# Designing a nanobody against RNA polymerase subunit omega

The target is the omega subunit of DNA-directed RNA polymerase from an Armatimonadota bacterium, possibly just one domain of it.

Target sequence: MSTRPPVCAETEGKRRNTYELVVLAAKRARQLREGAMCLVEPQPANPLTAALAEIAEGKIDSEYVQEVAEG

Starting nanobody: QVKLEESGGGLVQAGGSLRLSCAASERTSSDLTFAWFRQAPGAEREFVAVIKWRTGRAYYADSVKGRFTISRDNAKVTVYLQMNNLKREDTAVYFCAVQVLSIEGGERSYSIYWGQGTQVTVSS

The two are predicted to dock like this:
């Protein structure tokens, strides 16, 4: 399934970065639903929205999410 | 159940330094995530810093980057917040938190334990 790609993805390798960020946000949202501490305030009620806010504010990255999952 | 004890707060002049400590009452077998939050009078609590115990990897709120450092004591379950170049806007109650992963019956859940807070007051 592919709709029209995002505009920024057409300029260079940003298409893969956009999809990778969506996957990261989904993994983080699951952690937040599992009770993990949210690093943005106020914490959005929707876990995906909260995860996207954390990413946008630079509070987490893929390594942080992986390490939290490992325990 | 993990109990946290913060210490090291107090009154300090602007430009000064303080070091906060957060000691956990019980050792766990899990790797831990520790954080500092703060709450100024009339404001919402805000994130300050977080550290992954196993790796020592740390993340900071933009307002404290370059001035505050979170660290750990490898010999005991204790984390520190070194606060340098303190400003009046850093005045707040500082809370330590720890996140612990539990797996029961194949289900993952995180538990967050909070300290009671330590007051930091920065005078002009």
């Amino acid at each position: 399934m592919s709709t029209r790609p995002p505009v920024c993805a057409e300029t260079e390798g940003k298409r893969r970065n956009t999809y990778e960020l969506v996957v990261l946000a989904a993994k983080r949202a699951r952690q937040l639903r599992e009770g993990a501490m949210c690093l943005v305030e106020p914490q959005p009620a929707n876990p995906l929205t909260a995860a996207l806010a954390e990413i946008a504010e630079g509070k987490i990255d893929s390594e942080y999410v992986q390490e939290v999952a490992e325990g | 159940q993990v109990k946290l004890e913060e210490s090291g707060g107090g009154l300090v002049q602007a430009g000064g330094s303080l070091r906060l400590s957060c000691a956990a009452s019980e050792r766990t077998s899990s790797d831990l995530t520790f954080a500092w939050f703060r709450q100024a009078p009339g404001a919402e609590r805000e994130f300050v810093a977080v550290i992954k115990w196993r790796t020592g990897r740390a993340y900071y709120a933009d307002s404290v980057k370059g001035r505050f450092t979170i660290s750990r004591d490898n010999a005991k379950v204790t984390v520190y917040l070194q606060m340098n170049n303190l400003k009046r806007e850093d005045t707040a109650v500082y809370f330590c938190a720890v996140q612990v992963l539990s797996i029961e019956g194949g289900e993952r859940s995180y538990s967050i334990y909070w300290g009671q807070g330590t007051q930091v007051t920065v005078s002009s």

The site spans a helix-and-loop stretch from Q31 to P42 and the acidic tail from E57 to G71. Numbering runs sequentially along each chain, and replacements always belong to the binder. Every structure and binding outcome here is a computational prediction, and none is measured. The starting nanobody is the first lead.

## Y59R, S109P and Y110G

Is this candidate predicted to outperform the current lead? No, it falls far short.

No reliable pose emerges. In the lead, CDR2's Y59 hydrogen-bonds to target D61 and rests against target Y64, while CDR3's Y110 lies across target E34 to A36 and V68. Losing both rings is a plausible cause, though proline could also distort CDR3.

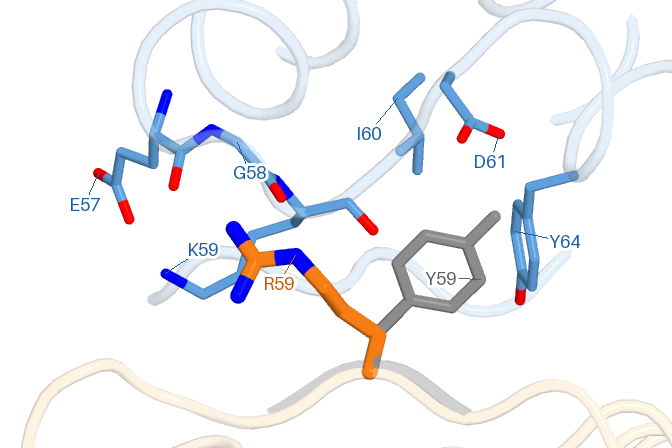
Y59R overlaid on the earlier pose near target D61 and Y64, with the old side chain gray, the new orange and target residues blue. Here and below, any dashes link polar atoms that lie close in one sampled model; the text counts only contacts that most of the models share.

## R57G, L101I and I112W

Are these replacements bad news for predicted binding? Yes, very bad.

The binder cannot be placed with confidence. Glycine removes CDR2's salt bridges to target E63 and E67, and tryptophan may crowd target M37, which I112 touches. L101I also reshapes a contact with target G71, so blame stays uncertain.

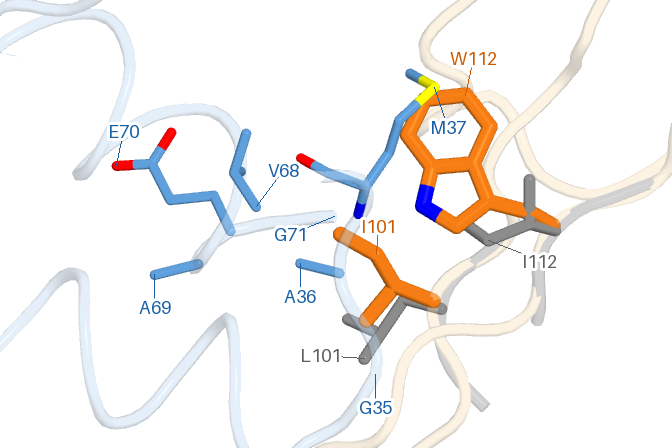
I112W and L101I overlaid on the earlier pose near target M37 and G71.

## D31L

Does D31L give better predicted affinity than the current lead has? No, far poorer.

In CDR1, D31 touches the target's terminal G71; with leucine, the pose becomes uncertain. This spot may prefer a polar side chain, though such a modest contact hardly explains the loss.

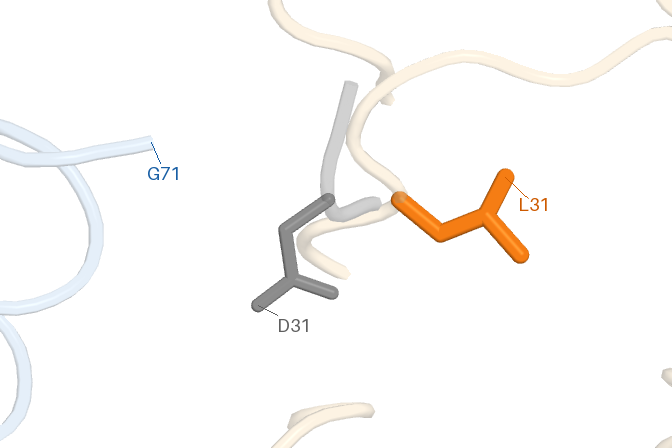
D31L near target G71.

## Y59R, L101E and Y110Q

Weaker or stronger: the binder with these replacements? Much weaker, by prediction.

Both tyrosine rings go again, and no dependable pose remains. L101E also puts a negative charge where leucine meets the target's acidic tail, which may add repulsion.

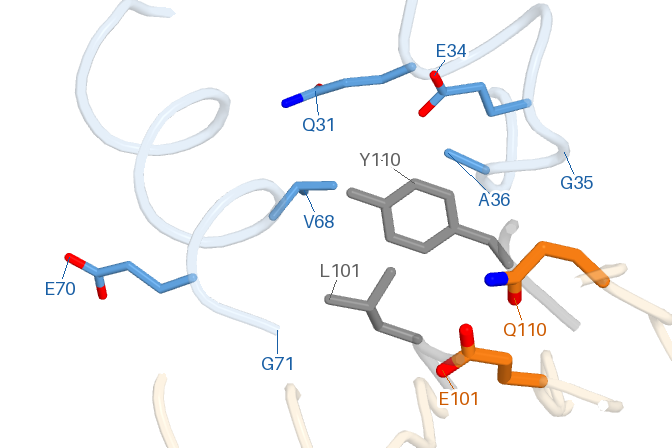
Y110Q and L101E near target E34, V68 and G71.

## K52R, E107S and I112T

Could these replacements give a tighter hold? No, the modelled hold stays similar.

CDR2's K52 lies against target Y64, E67 and V68. Arginine keeps the Y64 contact and hydrogen-bonds to the backbone of target Y64 and Q66, apparently an even trade. T112 still reaches target M37, and position 107 has no lasting contact either way.

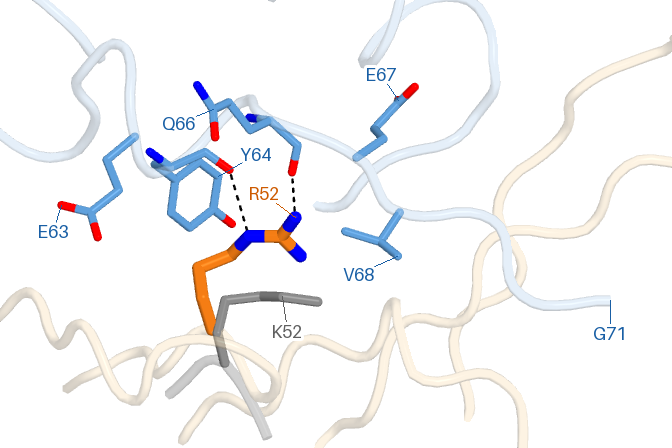
K52R near target Y64, Q66 and E67.

## D31N, R108L and Y110F

How should this candidate rank against the current lead? Far below it in predicted binding.

Its placement is unreliable. R108, in CDR3, touches target E34 and hydrogen-bonds to the backbone of target A69, which a leucine side chain cannot do. That is a plausible cause, but the changes are not separated.

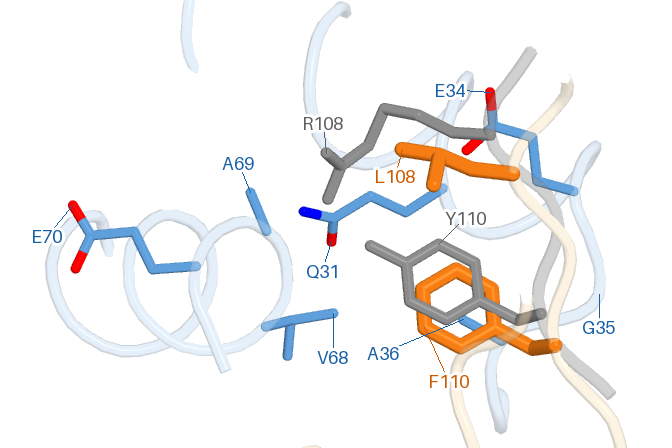
Y110F and R108L near target E34, V68 and A69.

## T33S

Is T33S expected to outperform the current lead? No, it underperforms badly.

CDR1's T33 only grazes target M37, Y64 and V68, and serine grazes just M37. Binder K52 also loses target Y64, and R108 and Y110 lose some packing. Threonine's methyl group may help seat the surrounding loops.

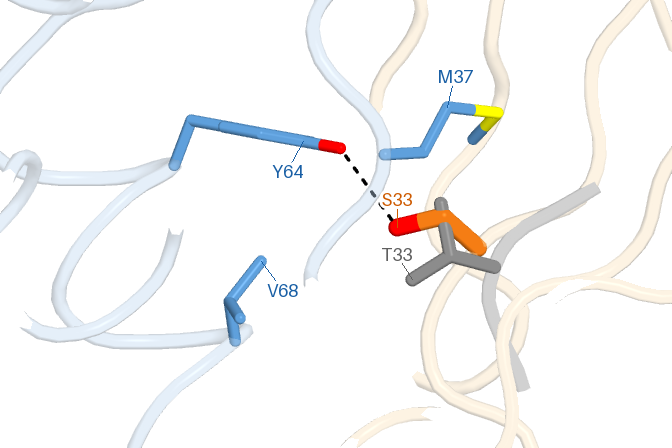
T33S near target M37, Y64 and V68.

## I112S

Is I112S bad news for predicted binding? No, it is good news, and this candidate becomes the current lead.

Serine merely brushes target M37, where isoleucine sits against it. Elsewhere, binder K52 gains a hydrogen bond to the backbone of target Y64, and binder R54 reaches target V68. The gain may reflect this resettling; the local contact does not explain it.

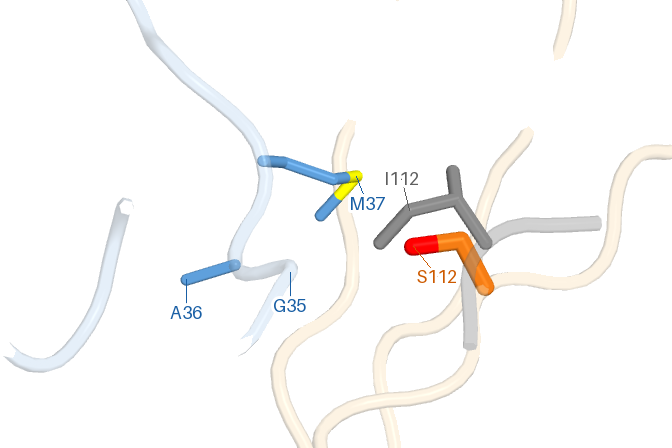
I112S near target G35 and M37.

## K52I, Q99E and V100I

Do these replacements improve predicted affinity? No, it is about equal.

I52 trades lysine's hydrogen bond for broader packing on target Y64, E67 and V68. In CDR3, E99 keeps glutamine's contacts with target A36 and M37, including the backbone hydrogen bond. Position 100 stays off the interface.

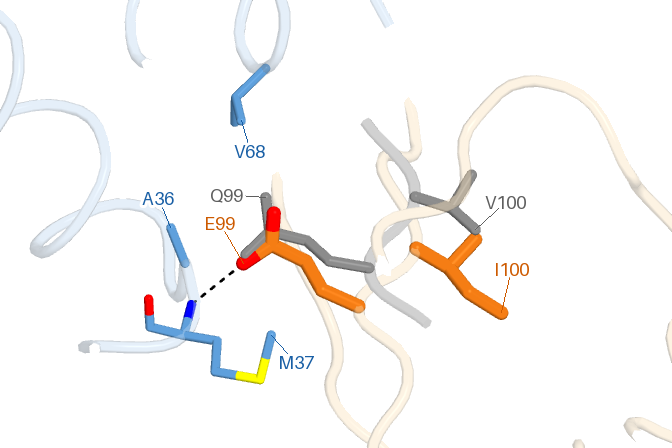
Q99E and V100I near target A36 and M37.

## R57Y, I103M and S109R

Weaker or stronger: the binder with this trio? It is predicted to be much weaker.

Tyrosine hydrogen-bonds to target D61 but cannot replace R57's salt bridges to target D61 and E63. Positions 103 and 109 scarcely engage the target, making the lost charge the likeliest cause.

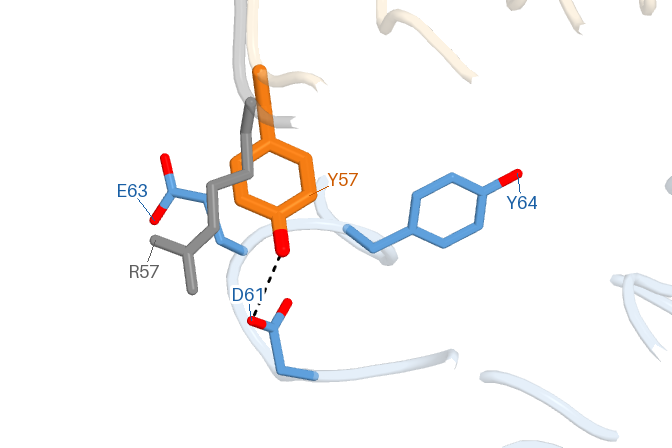
R57Y near target D61, E63 and Y64.

## K52I, T55S and S112I

Could these replacements tighten the hold? Yes, the modelled hold is tighter, and they pass into the current lead.

I52 rests against target Y64 and E67, and CDR2's S55 gains a hydrogen bond to E67, which binder R57 now also pairs with. The restored I112 sits against target M37 again. Since serine there helped earlier, its value seems to depend on context, and no replacement earns sole credit.

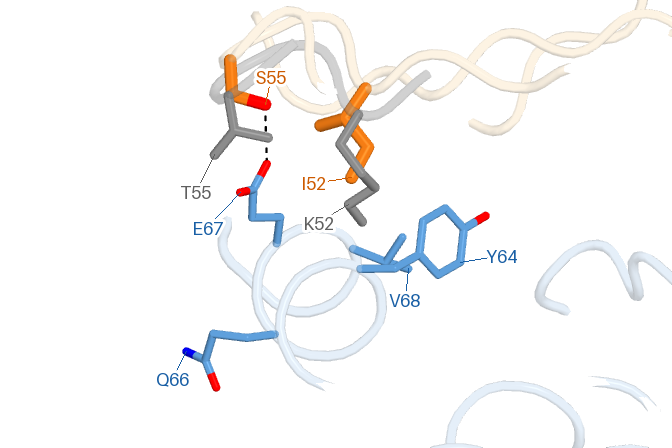
K52I and T55S near target Y64 and E67.

## I52S, Y59S and L101Y

Where does this candidate rank against the current lead? Far below, according to the prediction.

Both serines form hydrogen bonds, but neither keeps its predecessor's packing on target Y64, and position 59 loses target D61. Y101 gains contact with target G71. Small polar groups appear to be poor substitutes for covering the target's aromatic ring.

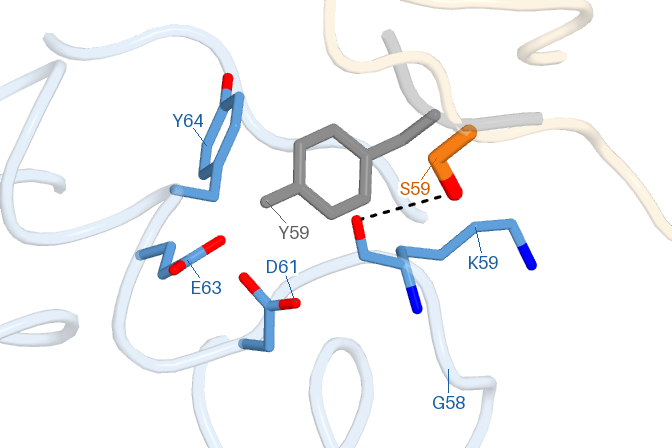
Y59S near target K59, D61 and Y64.

## T33S, I52L and R54Y

Is this candidate predicted to beat the current lead? No, it does far worse.

No trustworthy pose is found. T33S, already harmful alone, is the first suspect. Leucine's different branching beside target Y64, or losing R54's charge near the acidic tail, could contribute.

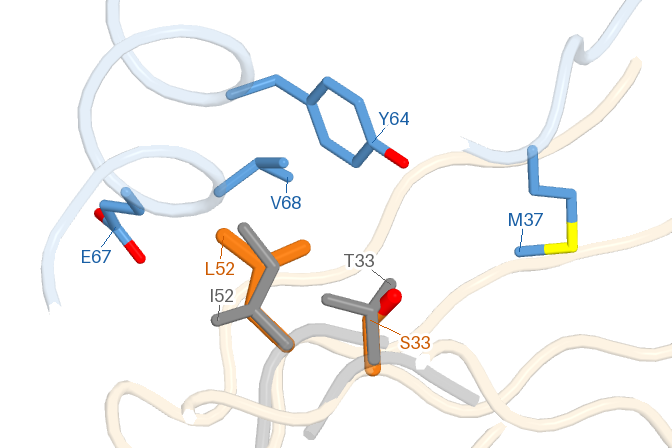
I52L and T33S overlaid on the earlier pose near target M37, Y64 and E67.

## T33L, V50M and R54K

Are these replacements bad news for binding? Yes, a large loss is predicted.

L33 now presses on target Y64, and CDR2's M50 extends beyond Y64 to target L39; K54 remains peripheral. However, framework R45 loses its salt bridge to target E41, and framework F47 leaves target K59. The extra bulk may push the binder out of position.

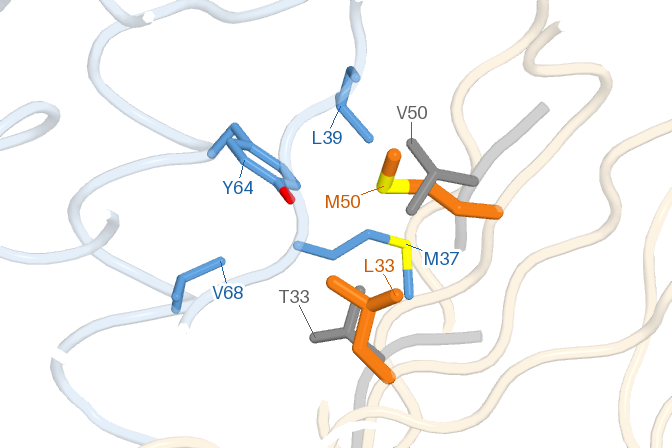
V50M and T33L near target L39 and Y64.

## D31N, S55T and Y59W

Does this candidate have better predicted affinity than the current lead? Yes, and it takes over as lead.

W59 keeps the hydrogen bond to target D61 and spreads across target E63, Y64 and E67. T55 keeps its bond to target E67 and adds packing, while N31 still touches target G71. The larger ring is an attractive explanation, but it is not tested alone.

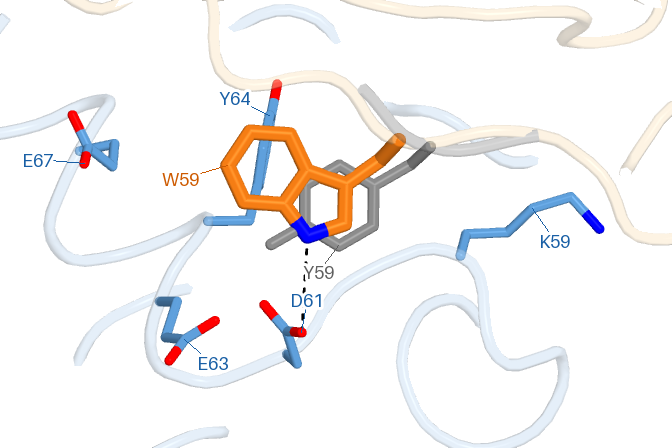
Y59W near target D61, E63, Y64 and E67.

## N31S, T33I and R57Y

Weaker or stronger: the binder carrying these replacements? Far weaker, as modelled.

Y57 gives up the salt bridges to target E63 and E67, and binder T55 loses its bond to E67. I33 adds packing on target Y64 and V68, but binder I52 loses V68; S31 still meets target G71. Lost charge and crowding are both plausible causes.

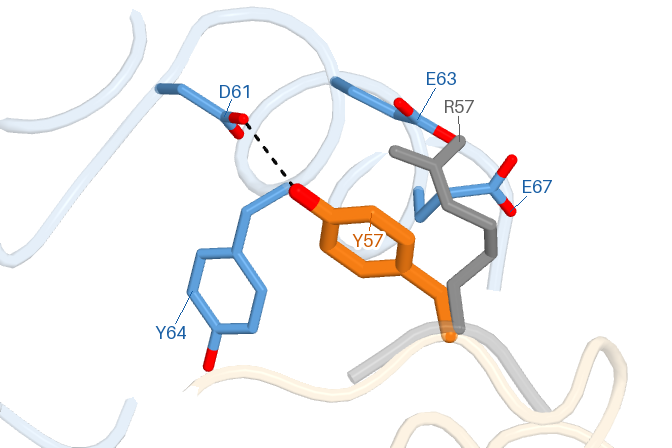
R57Y near target D61, E63 and E67.

## I52V, R108K and Y110Q

Could this set give a tighter hold? No, a much looser one is expected.

K108 loses arginine's salt bridge to target E34 and hydrogen bond to target A69. Q110 retains the backbone bond to target E34 but loses target V68, while V52 touches only target E67. The binder seems to lose its grip on the tail from both loops.

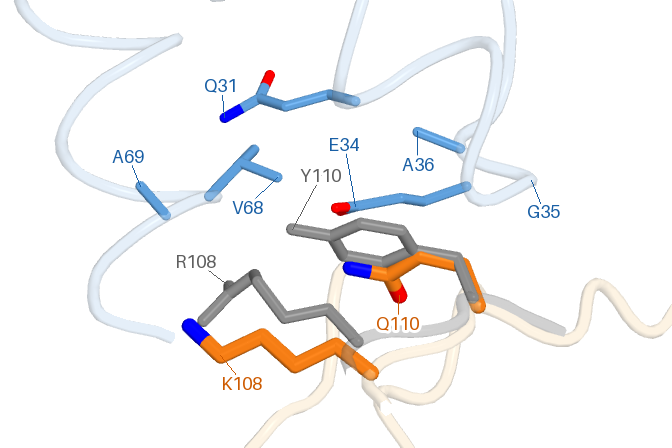
Y110Q and R108K near target E34, V68 and A69.

## Y110F

How should Y110F rank against the current lead? Level with it in predicted binding.

Phenylalanine preserves the backbone bond to target E34 and the packing on target E34 to A36 and V68. In this lead, the hydroxyl appears dispensable as long as the ring remains.

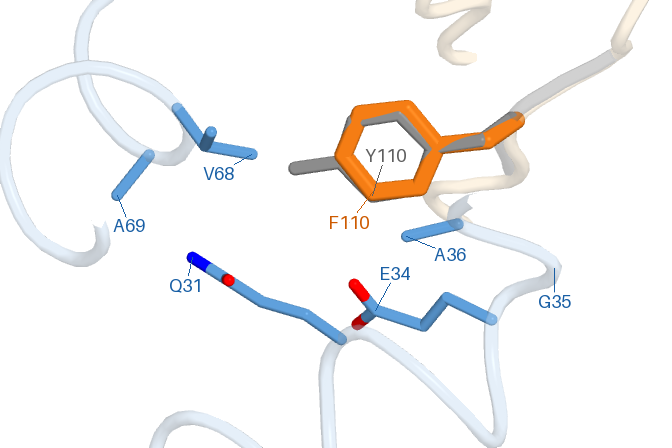
Y110F near target E34, A36 and V68.

## I52V, W59M and A97I

Is this candidate expected to outperform the current lead? No, it is on par.

M59 loses the bond to target D61, but it and V52 both still cover target Y64. CDR3's position 97 only skims target M37 before and after. New hydrogen bonds from binder N31 to the backbone of target E67 and V68 may offset the losses.

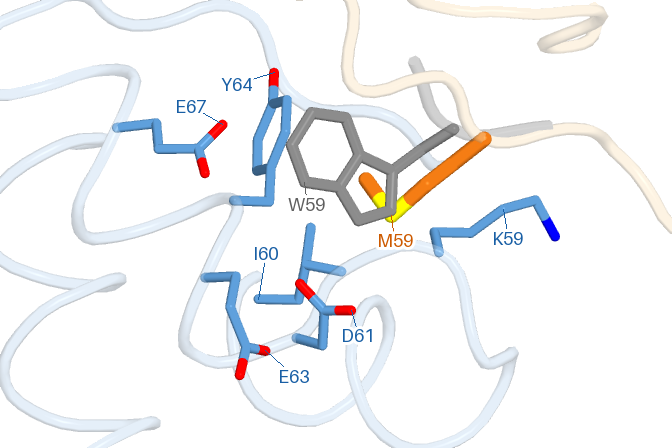
W59M near target K59, D61 and Y64.

## The resulting design

The best design comes from the D31N, S55T and Y59W candidate. Because positions 55 and 112 revert, it differs from the start by D31N, K52I and Y59W. Its modelled interface is confident, and its predicted binding is far better than the start's.

Final sequence: QVKLEESGGGLVQAGGSLRLSCAASERTSSNLTFAWFRQAPGAEREFVAVIIWRTGRAWYADSVKGRFTISRDNAKVTVYLQMNNLKREDTAVYFCAVQVLSIEGGERSYSIYWGQGTQVTVSS

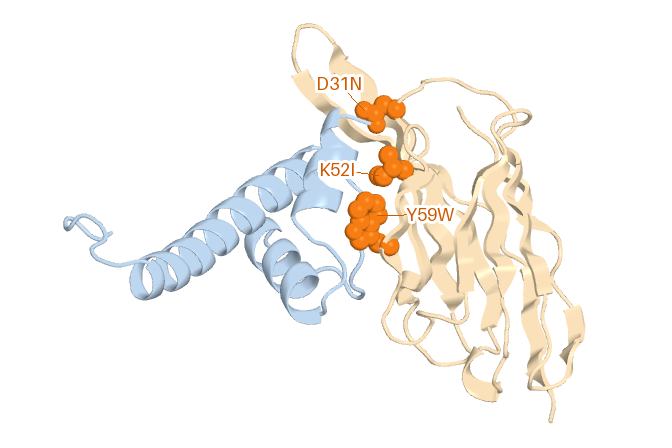
The final complex, with target pale blue, binder pale orange and side chains that differ from the start as orange spheres.

## What this target wants

The predictions favor covering target Y64 with binder V50, I52 and a large residue at 59, where tryptophan also bonds to target D61. They favor arginine at 57 for target E63 and E67, threonine or serine at 55 for target E67, and arginine at 108 for target E34 and A69. Binder position 110 suits tyrosine or phenylalanine. Binder A35, F37, Q99 and I112 surround target M37, with smaller residues tolerated at 112.

The clearest things to avoid, each tested alone, are leucine at binder position 31 and serine at 33; the best design has asparagine and threonine there. Larger residues at 33 or 50, serine or arginine at 59, replacing R57 or R108, and losing the ring at 110 all accompany large predicted losses, though only in combination with other replacements.